The target was the sulfur carrier subunit of molybdopterin synthase from Caenorhabditis, a small protein involved in making the molybdenum cofactor. Its site was a largely hydrophobic face of β-strands, together with the neighbouring loops and the C-terminal tail. All structures and effects on binding described here were predicted by computation, not measured.

Target sequence: MISIKVLFFGEACQLVGKREEAIDFPEETDYEEIRKTILENYPALQKIEKVMMLAVDQEYANPGDRFELVRFTEIAVIPPLSGG

Starting design, a helical minibinder of 79 residues: SLTTAERVLLALRAKMIKALFRFAKEPKKDEATRNRYVAELKQNADALLAGASKMPKGEREELRKKLEKEVEQFRDALQ

Predicted structure:
Amino acid sequence: MISIKVLFFGEACQLVGKREEAIDFPEETDYEEIRKTILENYPALQKIEKVMMLAVDQEYANPGDRFELVRFTEIAVIPPLSGG
Amino acid sequence: SLTTAERVLLALRAKMIKALFRFAKEPKKDEATRNRYVAELKQNADALLAGASKMPKGEREELRKKLEKEVEQFRDALQ
């Protein structure tokens, strides 16, 4: 387990009540596990769960992506932008 | 394959993601700082739209409105 800074923007920040939080993750993980862990820690995010996006180290994370997390890794929870 | 409009929107979103991570590291997250970040993203959106000059005028106007909405949602994300 490694402690990772998770950043919350806009509506995600409003729902969580803070701009950032350290959350523990396995060092080897994937998009689905990261998403599940964040939603378990902050059930209020369920309101936007279908449309919120995740980014890992300044790049969008997509379903099926795998990650090796290190101590400098940052994860962002980004509220929905425009409906396309 | 992606349309020109989709490629432009994805390019703006890539710039927005990098800007969000930079903003998170700002020592002060005041109105002036947020306005600077929004202005920079708007400038990027304008440049991307200028590069899409081959689009029919109606489609280009629709894209412009979508880019403006993206910039406003970015402003909201910085709150």

In the starting model, the binder's first helix lay across the strands. Its Leu20 met target Phe9 and Ile78, its Phe21 and Ala24 both reached target Leu7, and its Lys25 paired with target Glu74. From the third helix, binder Gln73 hydrogen-bonded to the backbone of the target's tail at Leu81 and Ser82. Each mutant was made from, and compared with, the best design up to that point, called the baseline.

Lys69→Tyr, in the binder's third helix, was predicted to improve binding. The lysine had made no lasting contact with the target, whereas the tyrosine lay against Ser82 and Gly83 of the target's tail. Such small residues leave the backbone exposed, which probably suited a flat ring. Binder Gln73 lost its hydrogen bond and packing with target Ser82, but the exchange was favorable overall, and Tyr69 entered the baseline.

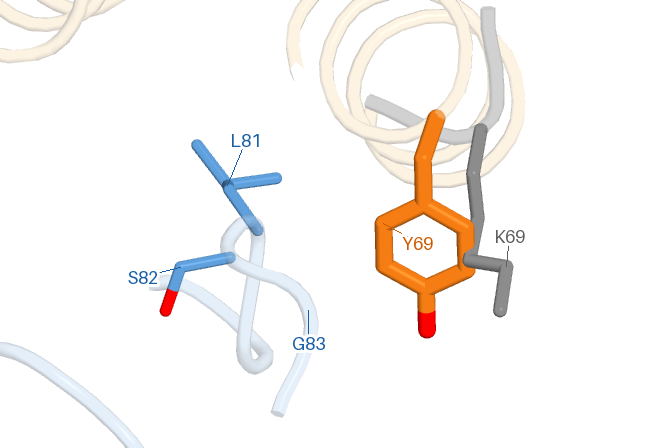
Lys69→Tyr is shown with the old side chain in gray, the new one in orange, and target Leu81, Ser82 and Gly83 in blue. Dashes in these pictures mark polar contacts in a single prediction; the text goes by what most predictions agree on, which may be fewer bonds.

With Gln79→Phe, at the binder's C-terminus, predicted binding was reduced. The backbone of the glutamine had hydrogen-bonded to target Arg19, while the phenylalanine only grazed that residue and target Gly10. The bulky ring may have shifted the chain end, costing a polar contact without finding a surface to cover in return.

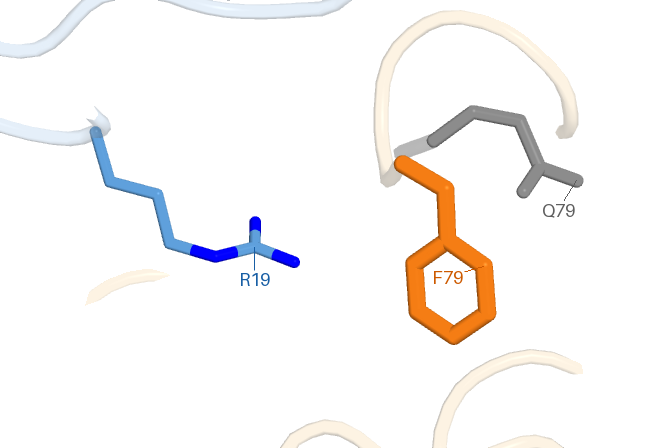
Gln79→Phe is shown beside target Arg19.

The Arg13→Tyr mutant, altered in the first helix, underperformed in silico. The arginine had been at the edge of contact with target Tyr60 and Ser82, and the tyrosine formed a hydrogen bond to that serine. The contacts alone did not explain the result, although an exposed hydrogen bond often adds little because it replaces bonds to water.

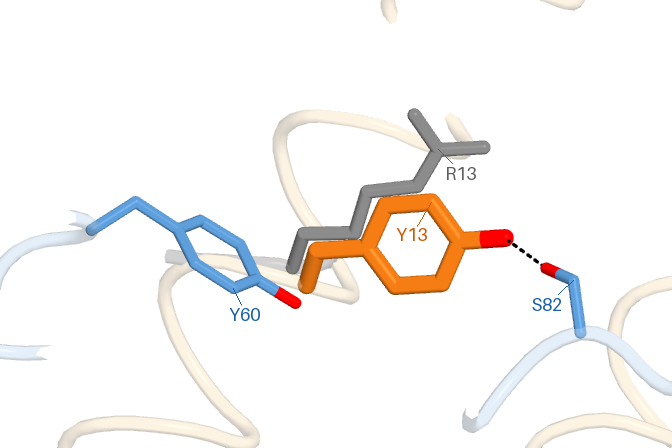
Arg13→Tyr appears with target Tyr60 and Ser82.

Leu78→Arg, at the end of the third helix, was predicted to impair binding severely. The leucine had only brushed target Arg19, and the mutant could not be placed reliably on the target, so its contacts were unknown. A new positive charge near that arginine may have been repelled, or the leucine may have been needed for the binder's own packing.

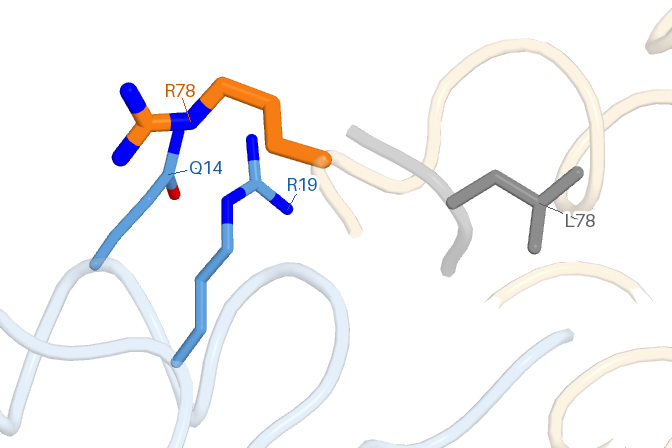
Leu78→Arg is drawn with target Gln14 and Arg19.

Phe74→Leu, also in the third helix, reduced predicted binding. The phenylalanine had made glancing contact with target Leu81, and the leucine kept no regular contact with the target. So small a loss explained little, and the ring may have mattered more for supporting the binder's helices.

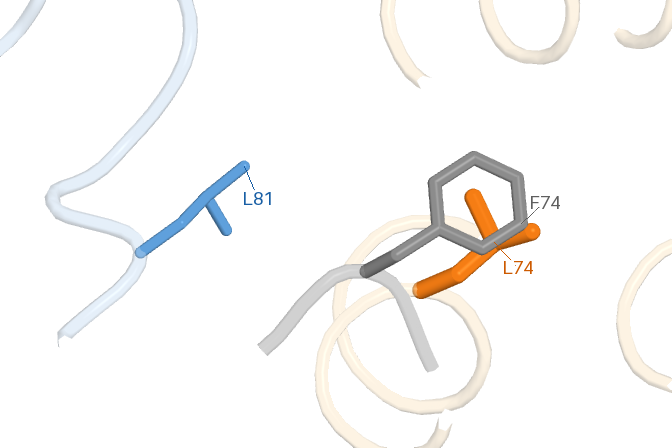
Phe74→Leu is shown near target Leu81.

After Phe21→Thr, in the first helix, predicted binding was greatly reduced. The phenylalanine had sat at the centre of the site, against target Leu7, Ala55 and Ala76 and the polar residues Asp57, Gln58 and Glu74. No dependable bound arrangement emerged for the mutant. A short, partly polar threonine presumably could not cover the surface that the ring had buried.

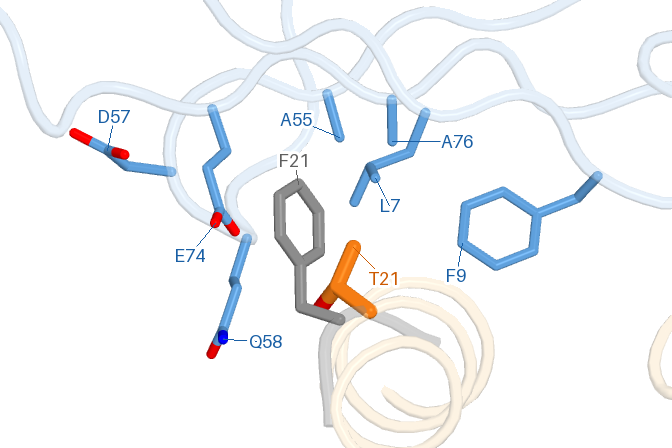
Phe21→Thr is shown among target Leu7, Phe9, Ala55, Asp57, Gln58, Glu74 and Ala76.

Phe21→Leu underperformed the baseline in silico by a wide margin. The leucine still touched target Asp57 and Gln58 but no longer reached Leu7, Ala55, Glu74 or Ala76. New contacts of binder Lys18 with target Gln58, and of binder Ala24 with target Phe9, did not compensate. Hydrophobicity alone therefore seemed insufficient without the reach and breadth of the ring.

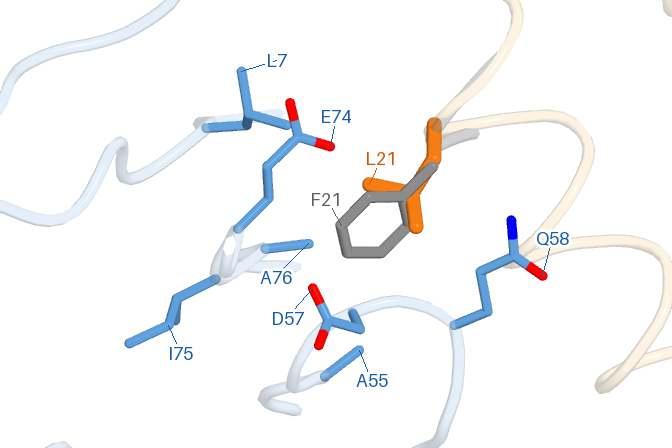
Phe21→Leu appears with target residues including Leu7, Ala55, Asp57, Gln58 and Ala76.

Phe21→His was predicted to impair binding sharply. In place of the phenylalanine's broad packing, the model gave no trustworthy position for the binder. Histidine is aromatic, but it is smaller and more polar, and its nitrogens would probably be costly to bury against the target's leucine and alanines.

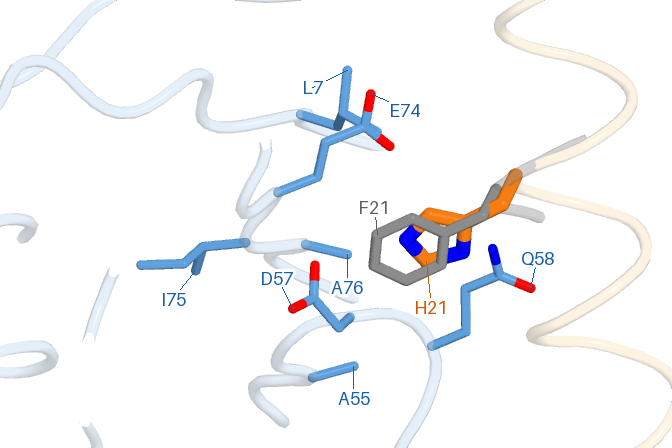
Phe21→His is drawn with target residues including Leu7, Ala55, Glu74 and Ala76.

With Arg13→Trp, predicted binding was reduced. The tryptophan rested against target Ser82, where the arginine had only skimmed that residue and target Tyr60. Both aromatic replacements had thus engaged the serine and still fallen behind. This suggested that arginine's flexibility or charge was worth more here than a ring, though the contacts did not show why.

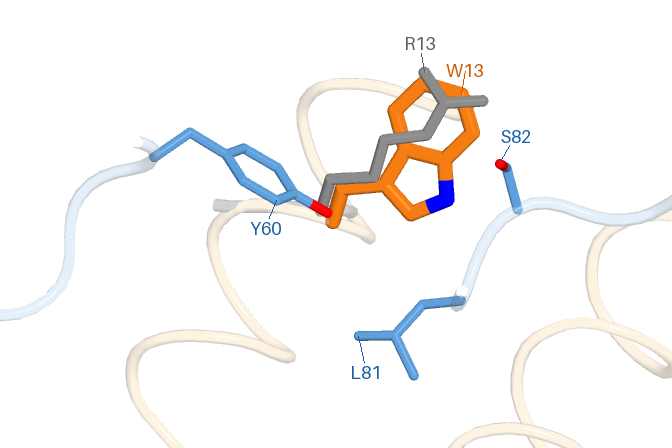
Arg13→Trp is shown with target Tyr60, Leu81 and Ser82.

Ala24→Ile, in the first helix, greatly reduced predicted binding. The alanine had sat against target Leu7, and the isoleucine touched target Phe9 as well. The added contact may have reflected crowding: where a helix lies close to a sheet, a larger side chain can keep its neighbours from settling.

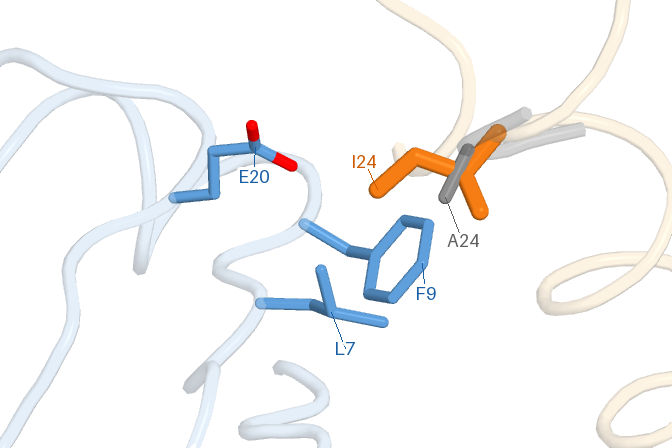
Ala24→Ile appears with target Leu7, Phe9 and Glu20.

The Tyr69→Phe mutant underperformed in silico. Without the hydroxyl, the ring left target Ser82 and Gly83 and made only faint contact with target Leu81, while binder Glu70 also lost its contact with the serine. The hydroxyl may have helped orient the ring along the tail's polar backbone, although no specific hydrogen bond was seen. Tyr69 stayed in the baseline.

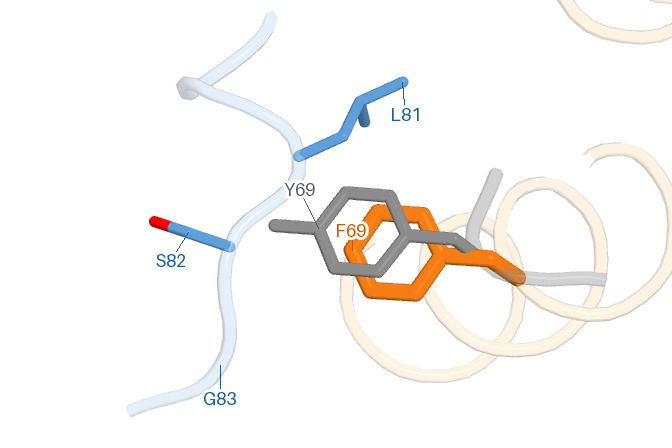
Tyr69→Phe is shown beside target Leu81, Ser82 and Gly83.

Lys25→Leu, in the first helix, was predicted to impair binding strongly. The lysine's salt bridge to target Glu74 disappeared, and the leucine found no stable partner on the target. Farther away, binder Glu70 lost contact with target Ser82. The missing charge pair was the likeliest cause, since a hydrocarbon side chain offers little to a carboxylate.

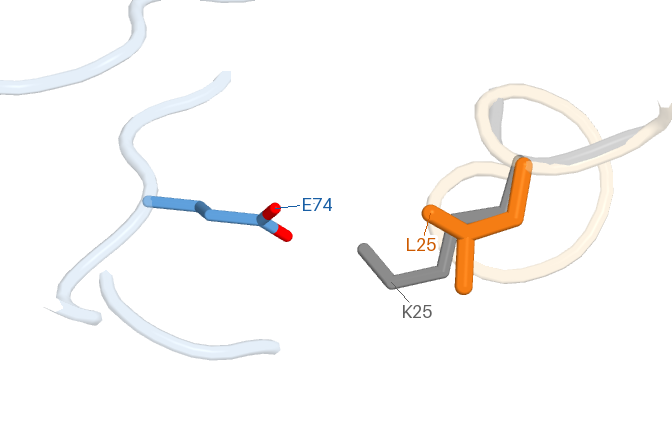
Lys25→Leu is drawn with target Glu74.

For Phe21→Asn, predicted binding fell far below that of the baseline. The ring that had spanned the target's strands was gone, and the binder's placement became uncertain. Asparagine is small and polar, so the result agreed with the other substitutions here in pointing to a need for both size and nonpolar surface.

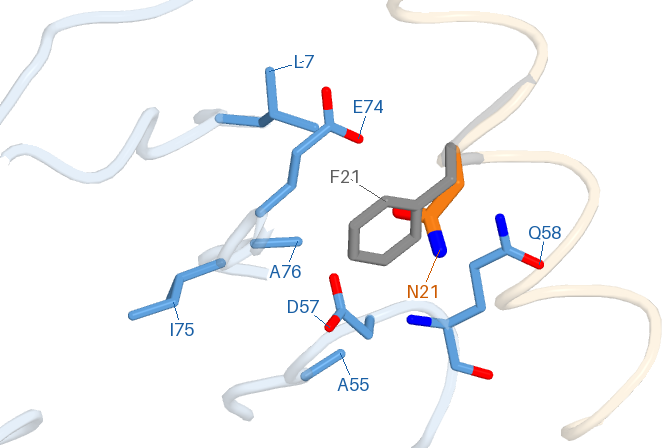
Phe21→Asn is laid onto the baseline's pose, with target residues including Leu7, Ala55, Asp57 and Ala76.

Lys25→Ile underperformed heavily in silico. Like leucine, isoleucine gave up the salt bridge to target Glu74 and made no persistent contact in its place. Two differently branched side chains had produced a large drop, which implicated the loss of lysine's charge more than the shape of its replacement.

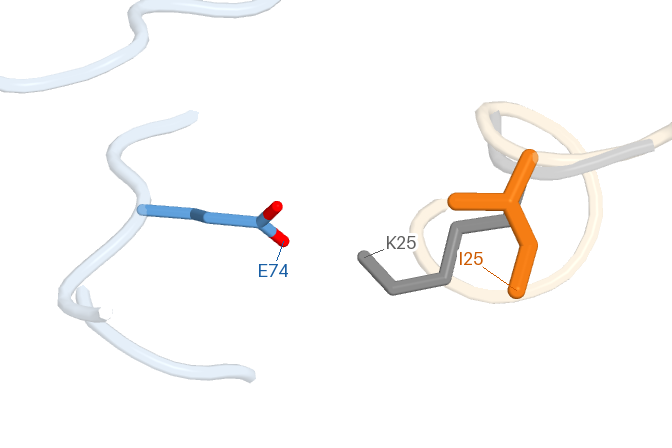
Lys25→Ile is shown near target Glu74.

With Glu70→Met, in the third helix, predicted binding was improved. The glutamate had touched only target Ser82, whereas the methionine lay along Leu81, Ser82 and Gly83. A flexible, nonpolar chain plausibly suited the tail's leucine better than a carboxylate did. Elsewhere, binder Arg13 settled against target Met53 and Tyr60, binder Ala24 reached target Phe9, and binder Arg34 was no longer near the like charge of target Arg19. Binder Ile17 lost contact with target Ala55, as did binder Tyr69 with target Ser82. The gain may therefore have come partly from a wider adjustment of the interface. Met70 joined Tyr69 in the baseline.

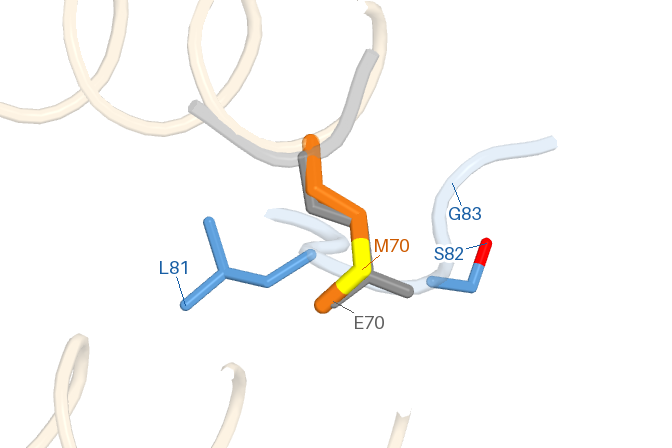
Glu70→Met appears with target Leu81, Ser82 and Gly83.

Lys57→Pro left predicted binding essentially unchanged. Neither residue had a sustained contact with the target. Proline usually disrupts a helix, but this position lay near the beginning of the third, where it is more easily accommodated. The mutation was not carried forward.

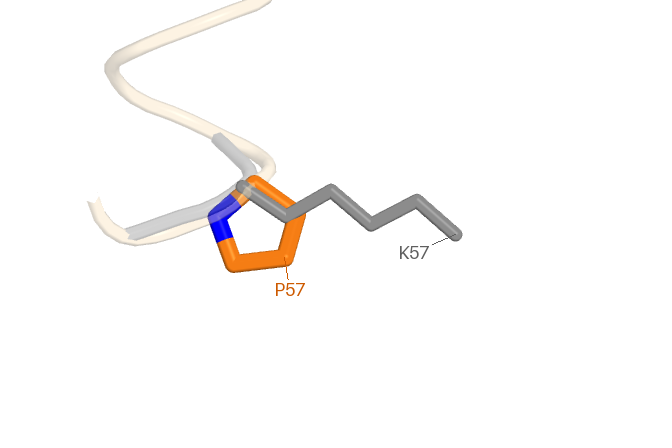
Lys57→Pro is shown with no target residue close enough to be drawn.

Ala24→Leu was predicted to impair binding greatly. The leucine met target Leu7 and Phe9, both of which the alanine already touched in this baseline. Meanwhile binder Phe21 lost contact with target Asp57, and binder Lys29 with target Arg19. As with isoleucine, the extra bulk probably disturbed the close fit of the helix against the strands.

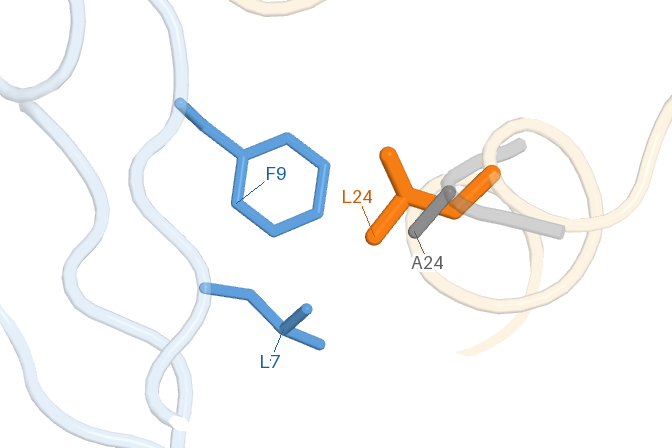
Ala24→Leu is drawn with target Leu7 and Phe9.

The best design overall carried Lys69→Tyr and Glu70→Met. It far outperformed the starting design in silico, and its interface was modelled with confidence.

Its sequence: SLTTAERVLLALRAKMIKALFRFAKEPKKDEATRNRYVAELKQNADALLAGASKMPKGEREELRKKLEYMVEQFRDALQ

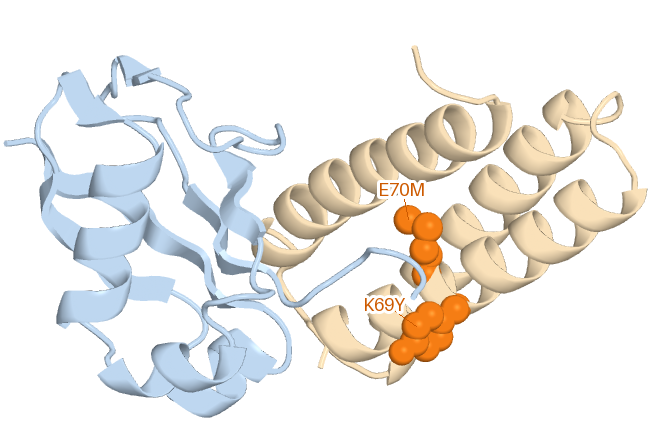
The whole final complex is shown with the target in pale blue, the binder in pale orange, and the side chains from Lys69→Tyr and Glu70→Met as orange spheres.

Taken together, the predictions favored a binder that held both the target's strands and its tail. On the strands, they favored a large nonpolar ring at binder position 21, a small residue at position 24 facing target Leu7 and Phe9, and a positive charge at position 25 opposite target Glu74. Binder Met16, Ile17 and Leu20 supplied further hydrophobic packing at the site, though they were never varied. Along the tail, the preferred residues were tyrosine at binder position 69, which ended up against target Gly83 and Gly84, and methionine at position 70. Binder Gln73, also untested, hydrogen-bonded to the backbone of target Pro80, Ser82 and Gly83, and binder Ala77 shared a backbone hydrogen bond with target Gly10.

The binder changes most strongly disfavored were smaller or more polar residues at position 21, bulk at 24, hydrophobic replacements for Lys25, and arginine at 78. Aromatic rings at 13 or 79, leucine at 74 and removal of the Tyr69 hydroxyl carried lesser but clear penalties. The predictions thus favored preserving the fit of the first helix while giving the third uncharged side chains long enough to lie along the target's tail.